# Tuning an antibody Fv against a Massilia hydrolase

The starting design is an antibody Fv that sits on a helix and the neighboring strands of ADP-ribosyl-(dinitrogen reductase) hydrolase from Massilia.

Target: MITAAEIEQCFMNREGGLCVDTRAHHLTDPLTNWFVAKTDQNRVLKIMFVPVKDGVELKSAYEATVEICRIYNKYAKP

Starting design: VH: QVQLVQSGAEVKKPGSSVKVSCKASGGTSSNDVTSWVRQAPGQGLEWMGGIHPKYGLTNYAQKFQGRVTITADESTSTAYMELSSLRSEDTAVYYCARYDDRTYDDGMDVWGQGTTVTVSS VL: QSVLTQPPSVSEAPRQRVTISCSGSSSNIGGNDVNWYQQLPGKAPKLLIYYDDERASGVSDRFSGSKSGTSASLAISGLQSEDEADYYCAAFDDSRDAWVFGGGTQLTVL

Computed backbone of the complex, before any changes:
């Protein structure tokens, strides 16, 4: 179970850029962004959100995998 | 250019363990995922698992869960695959492969030369 | 038995075109990109195609990939004797949380 505090920690602890989900069945307006970050307890999470006026709308959060991290590190943009 | 050099061939008895090394040269990153793929004689490729050193994450194919341990030593740019409780069916060539973050390509685009492990009594 | 299904062998004359099929499911090819690897006799595999249809660096434009639904295909045109190899499709499988390969296809150029 991922807590709201853990999600907030990931936003605060993000060191890398963002990926944009452009796959057809996942399209949103604005497009969904995602990143990988650690919680304060070193739990590694993938966080997906949509930018909105004055903030973000959280879409999902789940544990990162080796493959998720690989994709993030290769494709994330600052 | 990244190159992967694996440790030499091994002959093992059933029930023992083997640890194969895979040293990268030509530039290394804690972001580099290393996968291990094996190939039994006359058979196809079989993915065993992989490691992302930066996050300390490993992933193993279900078939090998509990028998395989994949680790990495970032100070020596070396990944390791250890397979325990060896059986004759584990006789194979073991490859390490890497996803090179610095190229446009997206896949296992750098491979070691392979390490032959023979399990016999 | 491999998760992805490929024909065990195909053959075709020099300078002709051959296709190699790869059949999977919604948990792998249907939702994830397909890679293709070439393995020359006695050698390590080499990445040929990624993202279903993108050629890896240094790969001849005689190689092309495609995907439809849960099936993928590798096409090789202008066949040369140097193309004699084993060819493997691969995709990540979401239900297994693992990469899966086809059983391999041995190409003979006659």
């Amino acid at each position: 179970m991922i807590t709201a505090a853990e999600i907030e920690q990931c936003f605060m602890n993000r060191e890398g850029g963002l990926c944009v989900d452009t796959r057809a069945h996942h399209l949103t307006d604005p497009l969904t962004n995602w990143f990988v970050a650690k919680t304060d307890q070193n739990r590694v999470l993938k966080i997906m959100f949509v930018p909105v006026k004055d903030g973000v709308e959280l879409k999902s959060a789940y544990e990162a995998t080796v493959e998720i991290c690989r994709i993030y590190n290769k494709y994330a943009k600052p | 250019q990244v190159q992967l050099v694996q440790s030499g061939a091994e002959v093992k008895k059933p029930g023992s363990s083997v640890k194969v090394s895979c040293k990268a040269s030509g530039g290394t990153s804690s972001n580099d995922v290393t996968s291990w793929v094996r190939q039994a004689p006359g058979q196809g490729l079989e993915w065993m698992g992989g490691i992302h050193p930066k996050y300390g994450l490993t992933n193993y194919a279900q078939k090998f869960q509990g028998r395989v341990t994949i680790t990495a030593d970032e100070s020596t740019s070396t990944a390791y695959m250890e397979l325990s409780s060896l059986r004759s069916e584990d006789t194979a060539v073991y490859y390490c492969a890497r996803y090179d973050d610095r190229t446009y390509d997206d896949g296992m685009d750098v491979w070691g030369q392979g390490t032959t492990v023979t399990v016999s009594s | 038995q491999s998760v992805l299904t490929q024909p065990p062998s195909v053959s075709e004359a020099p300078r002709q075109r051959v296709t190699i099929s790869c059949s999977g499911s919604s948990s792998n090819i249907g939702g994830n990109d397909v890679n293709w690897y070439q393995q020359l006799p006695g050698k390590a595999p080499k990445l040929l195609i990624y993202y279903d249809d993108e050629r890896a660096s240094g790969v001849s434009d005689r190689f092309s990939g495609s995907k439809s639904g849960t099936s993928a295909s590798l096409a090789i045109s202008g066949l040369q004797s140097e193309d004699e190899a084993d060819y493997y499709c691969a995709a990540f499988d979401d239900s297994r949380d693992a990469w899966v390969f086809g059983g391999g296809t041995q190409l003979t150029v006659l």

HC and LC mark the binder's heavy and light chains, and residues without a prefix belong to the target. Numbering is sequential along each chain.

CDR-H2 reaches from the helix to strand residues V36 and V44, while CDR-H3 meets R70, K74 and Y75. CDR-H1 touches V66, R70 and N73, and the light chain contacts E67 and Y75. All structures and binding outcomes here are computed, not measured.

Each step is compared with the template, meaning the best design so far.

## 1. HC Y55→N, HC Y99→L and HC D101→P

HC Y55 lies against V36, V44 and C69, HC Y99 against R70, and HC D101 against K74. All told, this variant is predicted to bind more weakly, so the template stays. It cannot be placed reliably on the target. Losing aromatic surface or constraining the loop with proline could each be responsible.

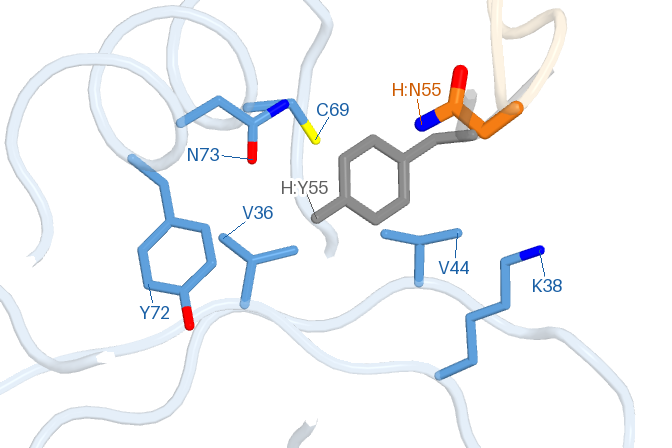
HC Y55→N laid onto the earlier pose, with the old side chain gray, the new one orange, and target residues including V36, V44 and C69 blue. The close-ups each come from a single predicted structure, whose polar contacts are dashed; the text goes by what most predictions agree on, which may be fewer bonds.

## 2. HC R102→S and HC T103→S

HC R102 has no stable contact, and HC T103 hydrogen-bonds to K74 through its backbone. With both serines installed, the Fv is expected to be a superior binder and becomes the template.

HC S103 keeps that bond, and HC S102 still has no partner. HC N59 gains a bond to the V66 backbone, while HC D100 loses its bond to K74. Removing positive charge near a basic helix may help, though neither substitution is isolated.

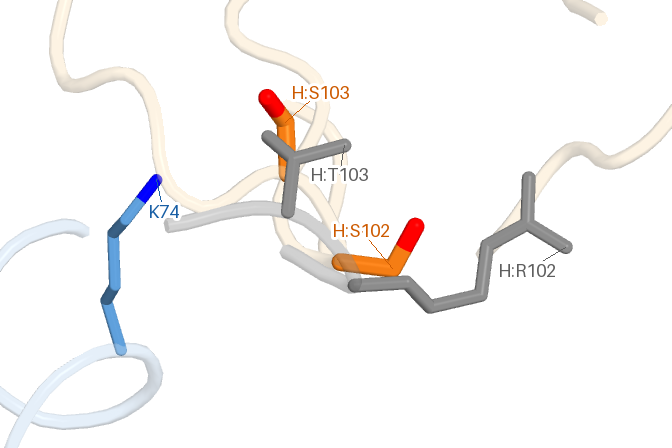
HC R102→S and HC T103→S, shown with K74.

## 3. HC Y99→F

The HC Y99 ring rests against R70. Binding-wise, the phenylalanine variant is predicted to be improved, and it is carried forward.

The ring still meets R70, and HC D100, HC D101 and HC D106 gain contacts with K74, although HC N59 loses its bond to V66. Dropping the hydroxyl may let CDR-H3 settle better against the helix.

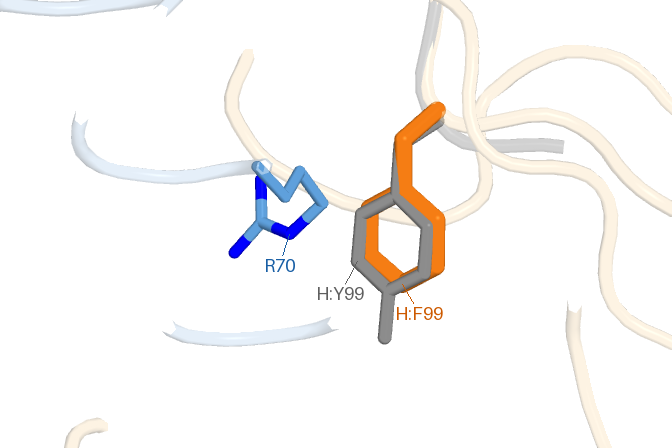
HC Y99→F beside R70.

## 4. HC Y55→F

In this template, HC Y55 covers V36, V44 and C69 and hydrogen-bonds to N73. The variant shows essentially unchanged computed binding and is not kept.

Phenylalanine retains the nonpolar contacts, adds Y72 and loses the N73 bond. The ring seems to matter more than the hydroxyl.

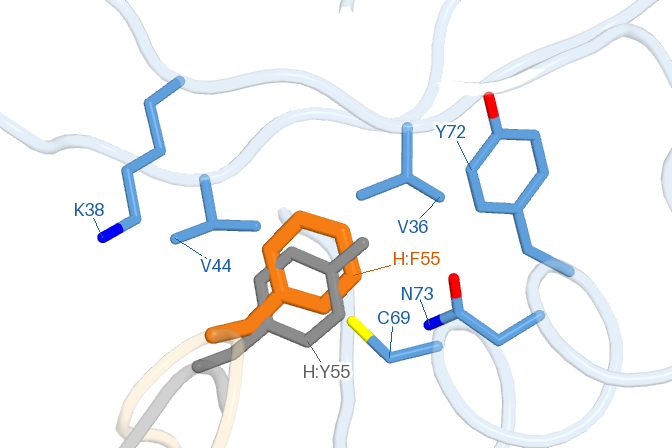
HC Y55→F among V36, V44, C69, Y72 and N73.

## 5. HC Y55→W

The same tyrosine, touching V36, V44, C69 and N73, now becomes tryptophan. All told, this variant is predicted to bind more strongly, and it becomes the template.

HC W55 keeps those contacts, including the hydrogen bond, and extends to A37, K38 and Y72. HC H52 trades its N73 bond for contact with R70. The larger indole probably covers the surface between strands and helix more fully.

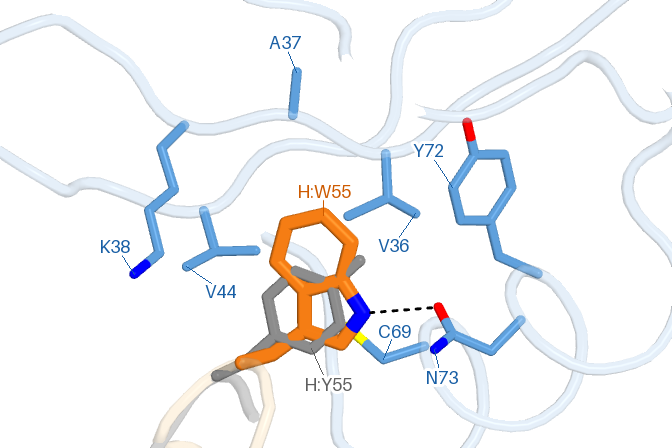
HC Y55→W with V36, A37, K38, V44, C69, Y72 and N73.

## 6. HC K54→G, HC D105→E and LC D97→N

HC K54 grazes N73, the HC D105 backbone bonds to K74, and LC D97 rests on T65. With these substitutions installed, the Fv is modelled as a superior binder, so all three carry forward.

HC G54 has no stable contact, while the other two keep theirs. HC N59 regains its V66 bond, HC H52 leaves R70, and HC D101 loses its K74 bond. Removing another positive charge may help, but the contacts single out no cause.

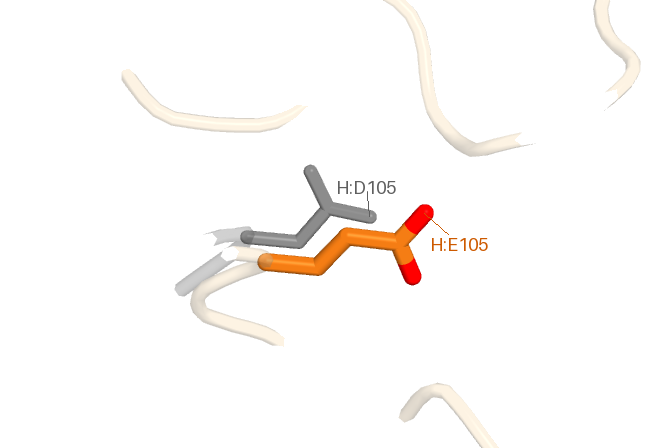
HC D105→E, with no target residue near enough to draw.

## 7. HC T58→A and LC Y51→K

HC T58 only brushes V66, whereas LC Y51 lies against Y75 and hydrogen-bonds to it. Binding-wise, the prediction is about unchanged, and the template stays.

Both replacements reproduce the old contacts, suggesting some tolerance at these positions.

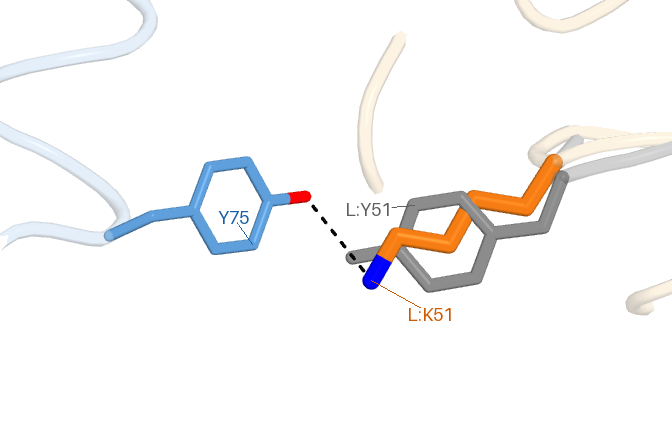
LC Y51→K beside Y75.

## 8. HC V33→I and HC W55→F

HC V33 touches V66 and R70, and HC W55 spans the strands and helix. The variant shows reduced predicted binding and is dropped.

Isoleucine keeps valine's partners, but phenylalanine gives up A37, Y72 and the N73 bond. HC N31 and HC N59 also lose hydrogen bonds. The smaller ring is a likely cause given steps 4 and 5, though isoleucine may contribute.

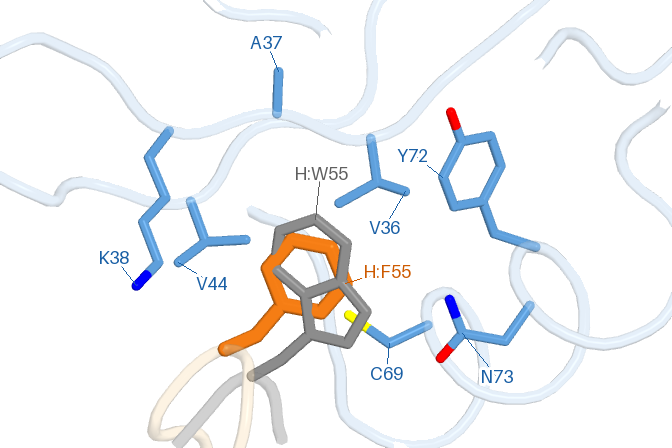
HC W55→F with V36, A37, V44, Y72 and neighbors.

## 9. HC D101→Y and HC E105→D

HC D101 skims R70, N73 and K74, and the HC E105 backbone bonds to K74. With this pair installed, the Fv is expected to be a roughly equivalent binder, so the template stands.

HC Y101 settles against N73, while HC D100 loses its K74 bond. HC D105 keeps the backbone bond, which plausibly depends little on side-chain length.

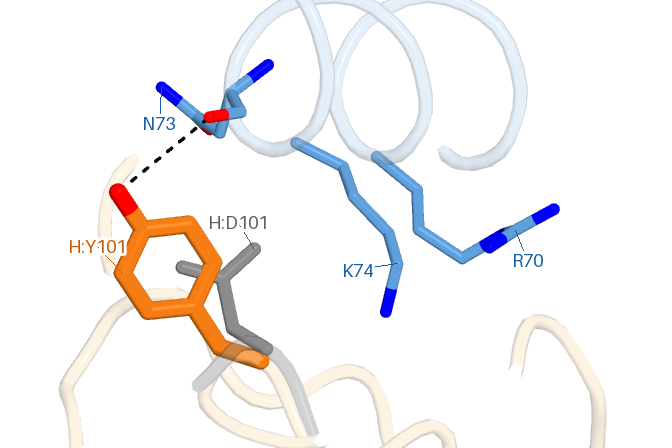
HC D101→Y near R70, N73 and K74.

## 10. HC L57→K

HC L57 nestles against V44, A64 and T65. All told, the lysine variant is predicted to bind far more weakly and is discarded.

The Fv adopts a different pose, with HC K57 against L27. The original, largely nonpolar patch probably cannot accommodate a charge without a partner.

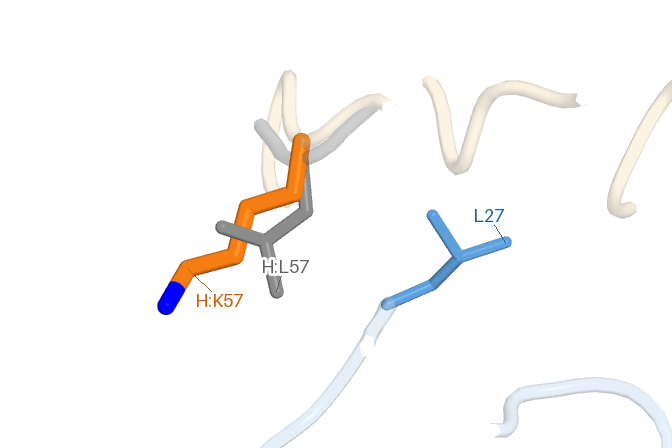
HC L57→K near L27, with the old binder laid onto the new pose.

## 11. HC H52→R

HC H52 sits on V66 and C69. Binding-wise, the arginine variant is predicted to be severely impaired, and the template stays.

The pose shifts, with HC R52 forming a salt bridge to D21 but approaching the like-charged R23. HC N31 loses N73, and HC W55 loses A37. Arginine is probably too long and too charged for histidine's place on the helix.

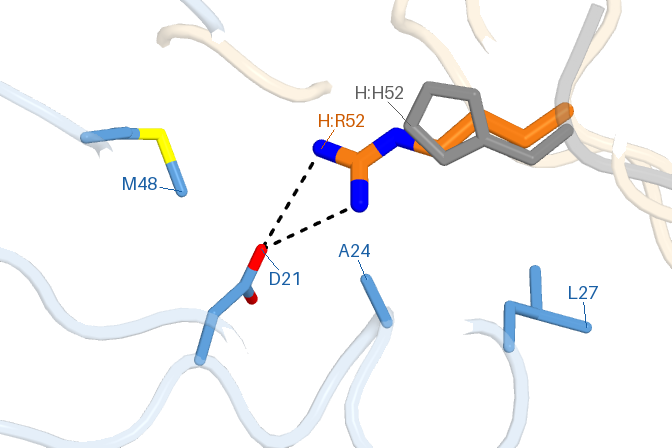
HC H52→R with D21, A24, L27 and M48, the old binder laid onto the new pose.

## 12. HC W55→M, LC N97→T and LC W99→N

HC W55 bridges strands and helix, LC N97 touches T65, and LC W99 lies on E67. The variant shows reduced computed binding and is set aside.

Methionine reaches only C69, and LC N99 has no lasting contact, while LC T97 retains T65. Losing either tryptophan's broad surface could explain the decline.

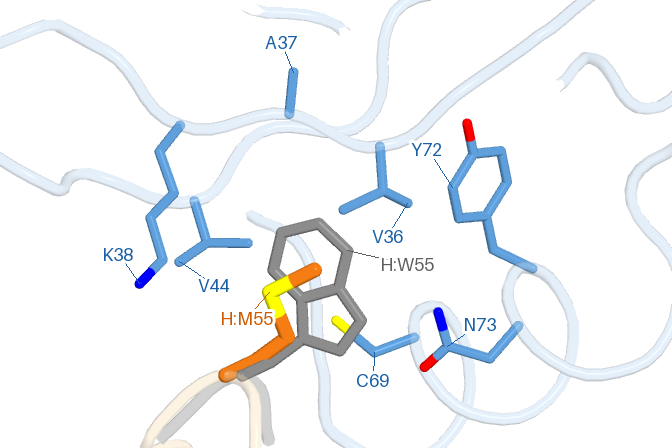
HC W55→M with V36, V44, C69, Y72 and neighbors.

## 13. HC S103→G

HC S103 bonds to K74 through its backbone. With glycine installed, the Fv is predicted to be about equivalent, and serine stays.

The bond survives, consistent with it needing no side chain. HC N31 loses contact with N73 at no evident cost.

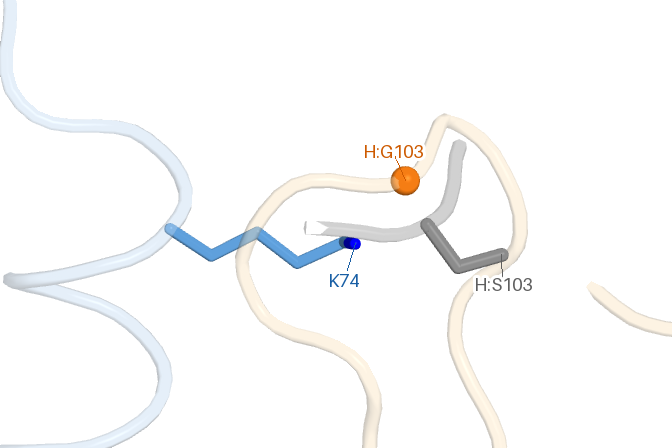
HC S103→G beside K74.

## 14. HC D106→E

HC D106 forms a salt bridge with R70, touches K74 and Y75, and hydrogen-bonds to Y75. All told, the glutamate variant is expected to bind much the same and is not adopted.

The longer acid bridges to both R70 and K74, but hydrogen bonds from HC E105 to K74 and LC Y51 to Y75 disappear, among other shifts. Gains and losses may cancel.

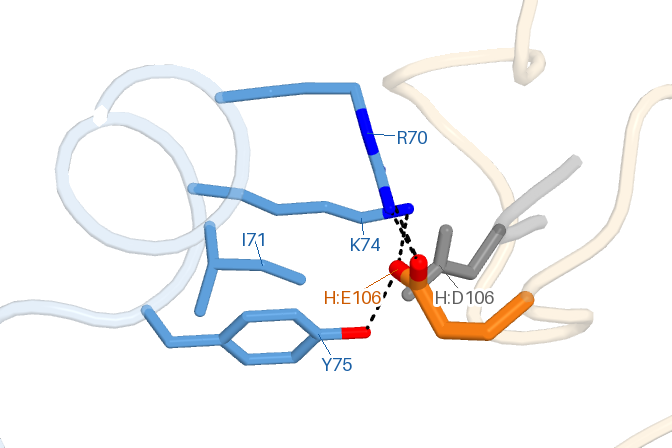
HC D106→E among R70, I71, K74 and Y75.

## 15. HC D101→T

HC D101 makes only glancing contact with R70, N73 and K74. Binding-wise, the threonine variant is modelled as essentially unchanged, so the template holds.

Threonine just skims N73 and K74, which suggests this side chain contributes little.

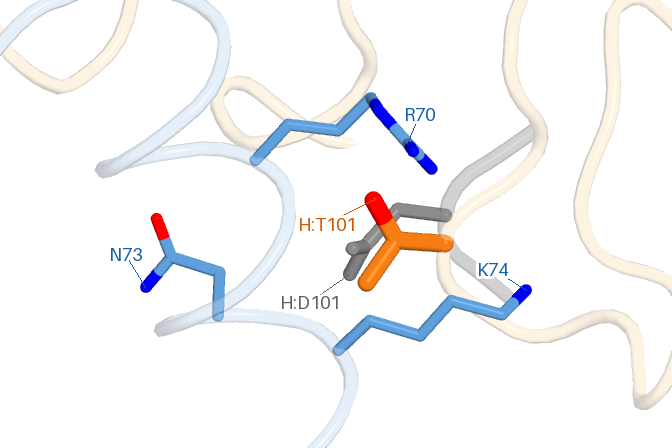
HC D101→T near R70, N73 and K74.

## 16. HC W55→M

HC W55 contacts V36, A37, K38, V44, C69 and Y72 and bonds to N73. The methionine variant shows reduced predicted binding and is not kept.

Of those contacts, only C69 remains. This isolates one substitution from step 12 and suggests that hydrophobicity alone cannot replace a broad, flat ring.

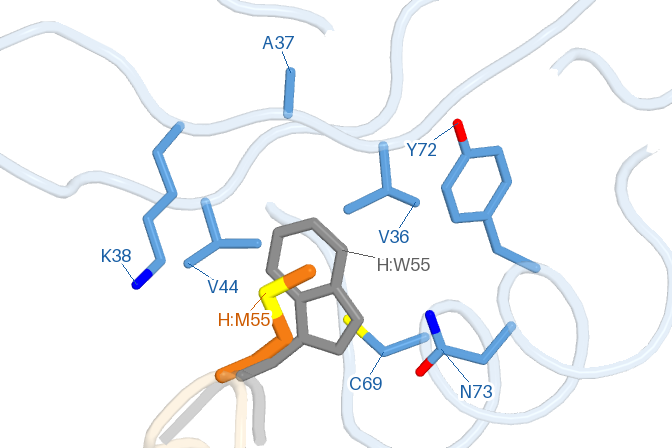
HC W55→M with V36, A37, K38, V44, C69, Y72 and N73.

## 17. HC N31→S, HC D100→W and LC N97→M

HC N31 hydrogen-bonds to N73, the HC D100 backbone bonds to K74, and LC N97 touches T65. With all three substitutions installed, the Fv is expected to be a comparable binder, and the template stays.

Serine preserves the N73 bond, while tryptophan and methionine only graze K74 and T65, respectively. The HC D101 backbone picks up a bond to K74, possibly compensating.

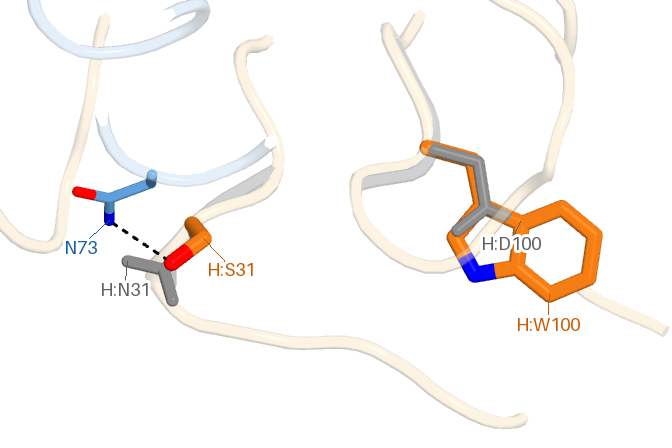
HC N31→S and HC D100→W, shown with N73.

## What this target wants

The best design is the template from step 6, predicted to bind far better than the start, with a confidently modelled interface. It carries HC K54→G, HC Y55→W, HC Y99→F, HC R102→S, HC T103→S, HC D105→E and LC D97→N.

Final design: VH: QVQLVQSGAEVKKPGSSVKVSCKASGGTSSNDVTSWVRQAPGQGLEWMGGIHPGWGLTNYAQKFQGRVTITADESTSTAYMELSSLRSEDTAVYYCARFDDSSYEDGMDVWGQGTTVTVSS VL: QSVLTQPPSVSEAPRQRVTISCSGSSSNIGGNDVNWYQQLPGKAPKLLIYYDDERASGVSDRFSGSKSGTSASLAISGLQSEDEADYYCAAFDDSRNAWVFGGGTQLTVL

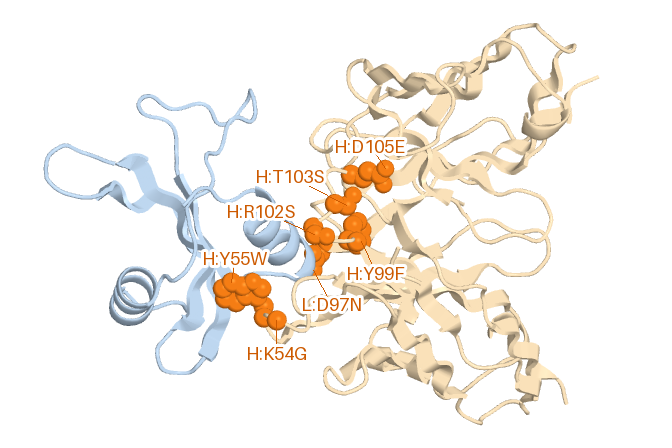
The final complex, with the target pale blue, the binder pale orange and side chains that differ from the start as orange spheres.

The predictions favor a closely fitting, largely nonpolar CDR-H2. That means tryptophan at HC 55 spanning strands and helix, leucine at HC 57 against V44 and A64, and a compact histidine at HC 52 on V66 and C69.

In CDR-H3, they favor phenylalanine over tyrosine at HC 99, while either acid at HC 106 pairs with R70. K74 is held largely by the loop's backbone, and HC 100, 101, 103 and 105 tolerate some variation. LC F92 and LC W99 cover E67, though neither is tested alone.

The modelled results argue against long, positive side chains at HC 52 or HC 57, and against shrinking the tryptophan at HC 55.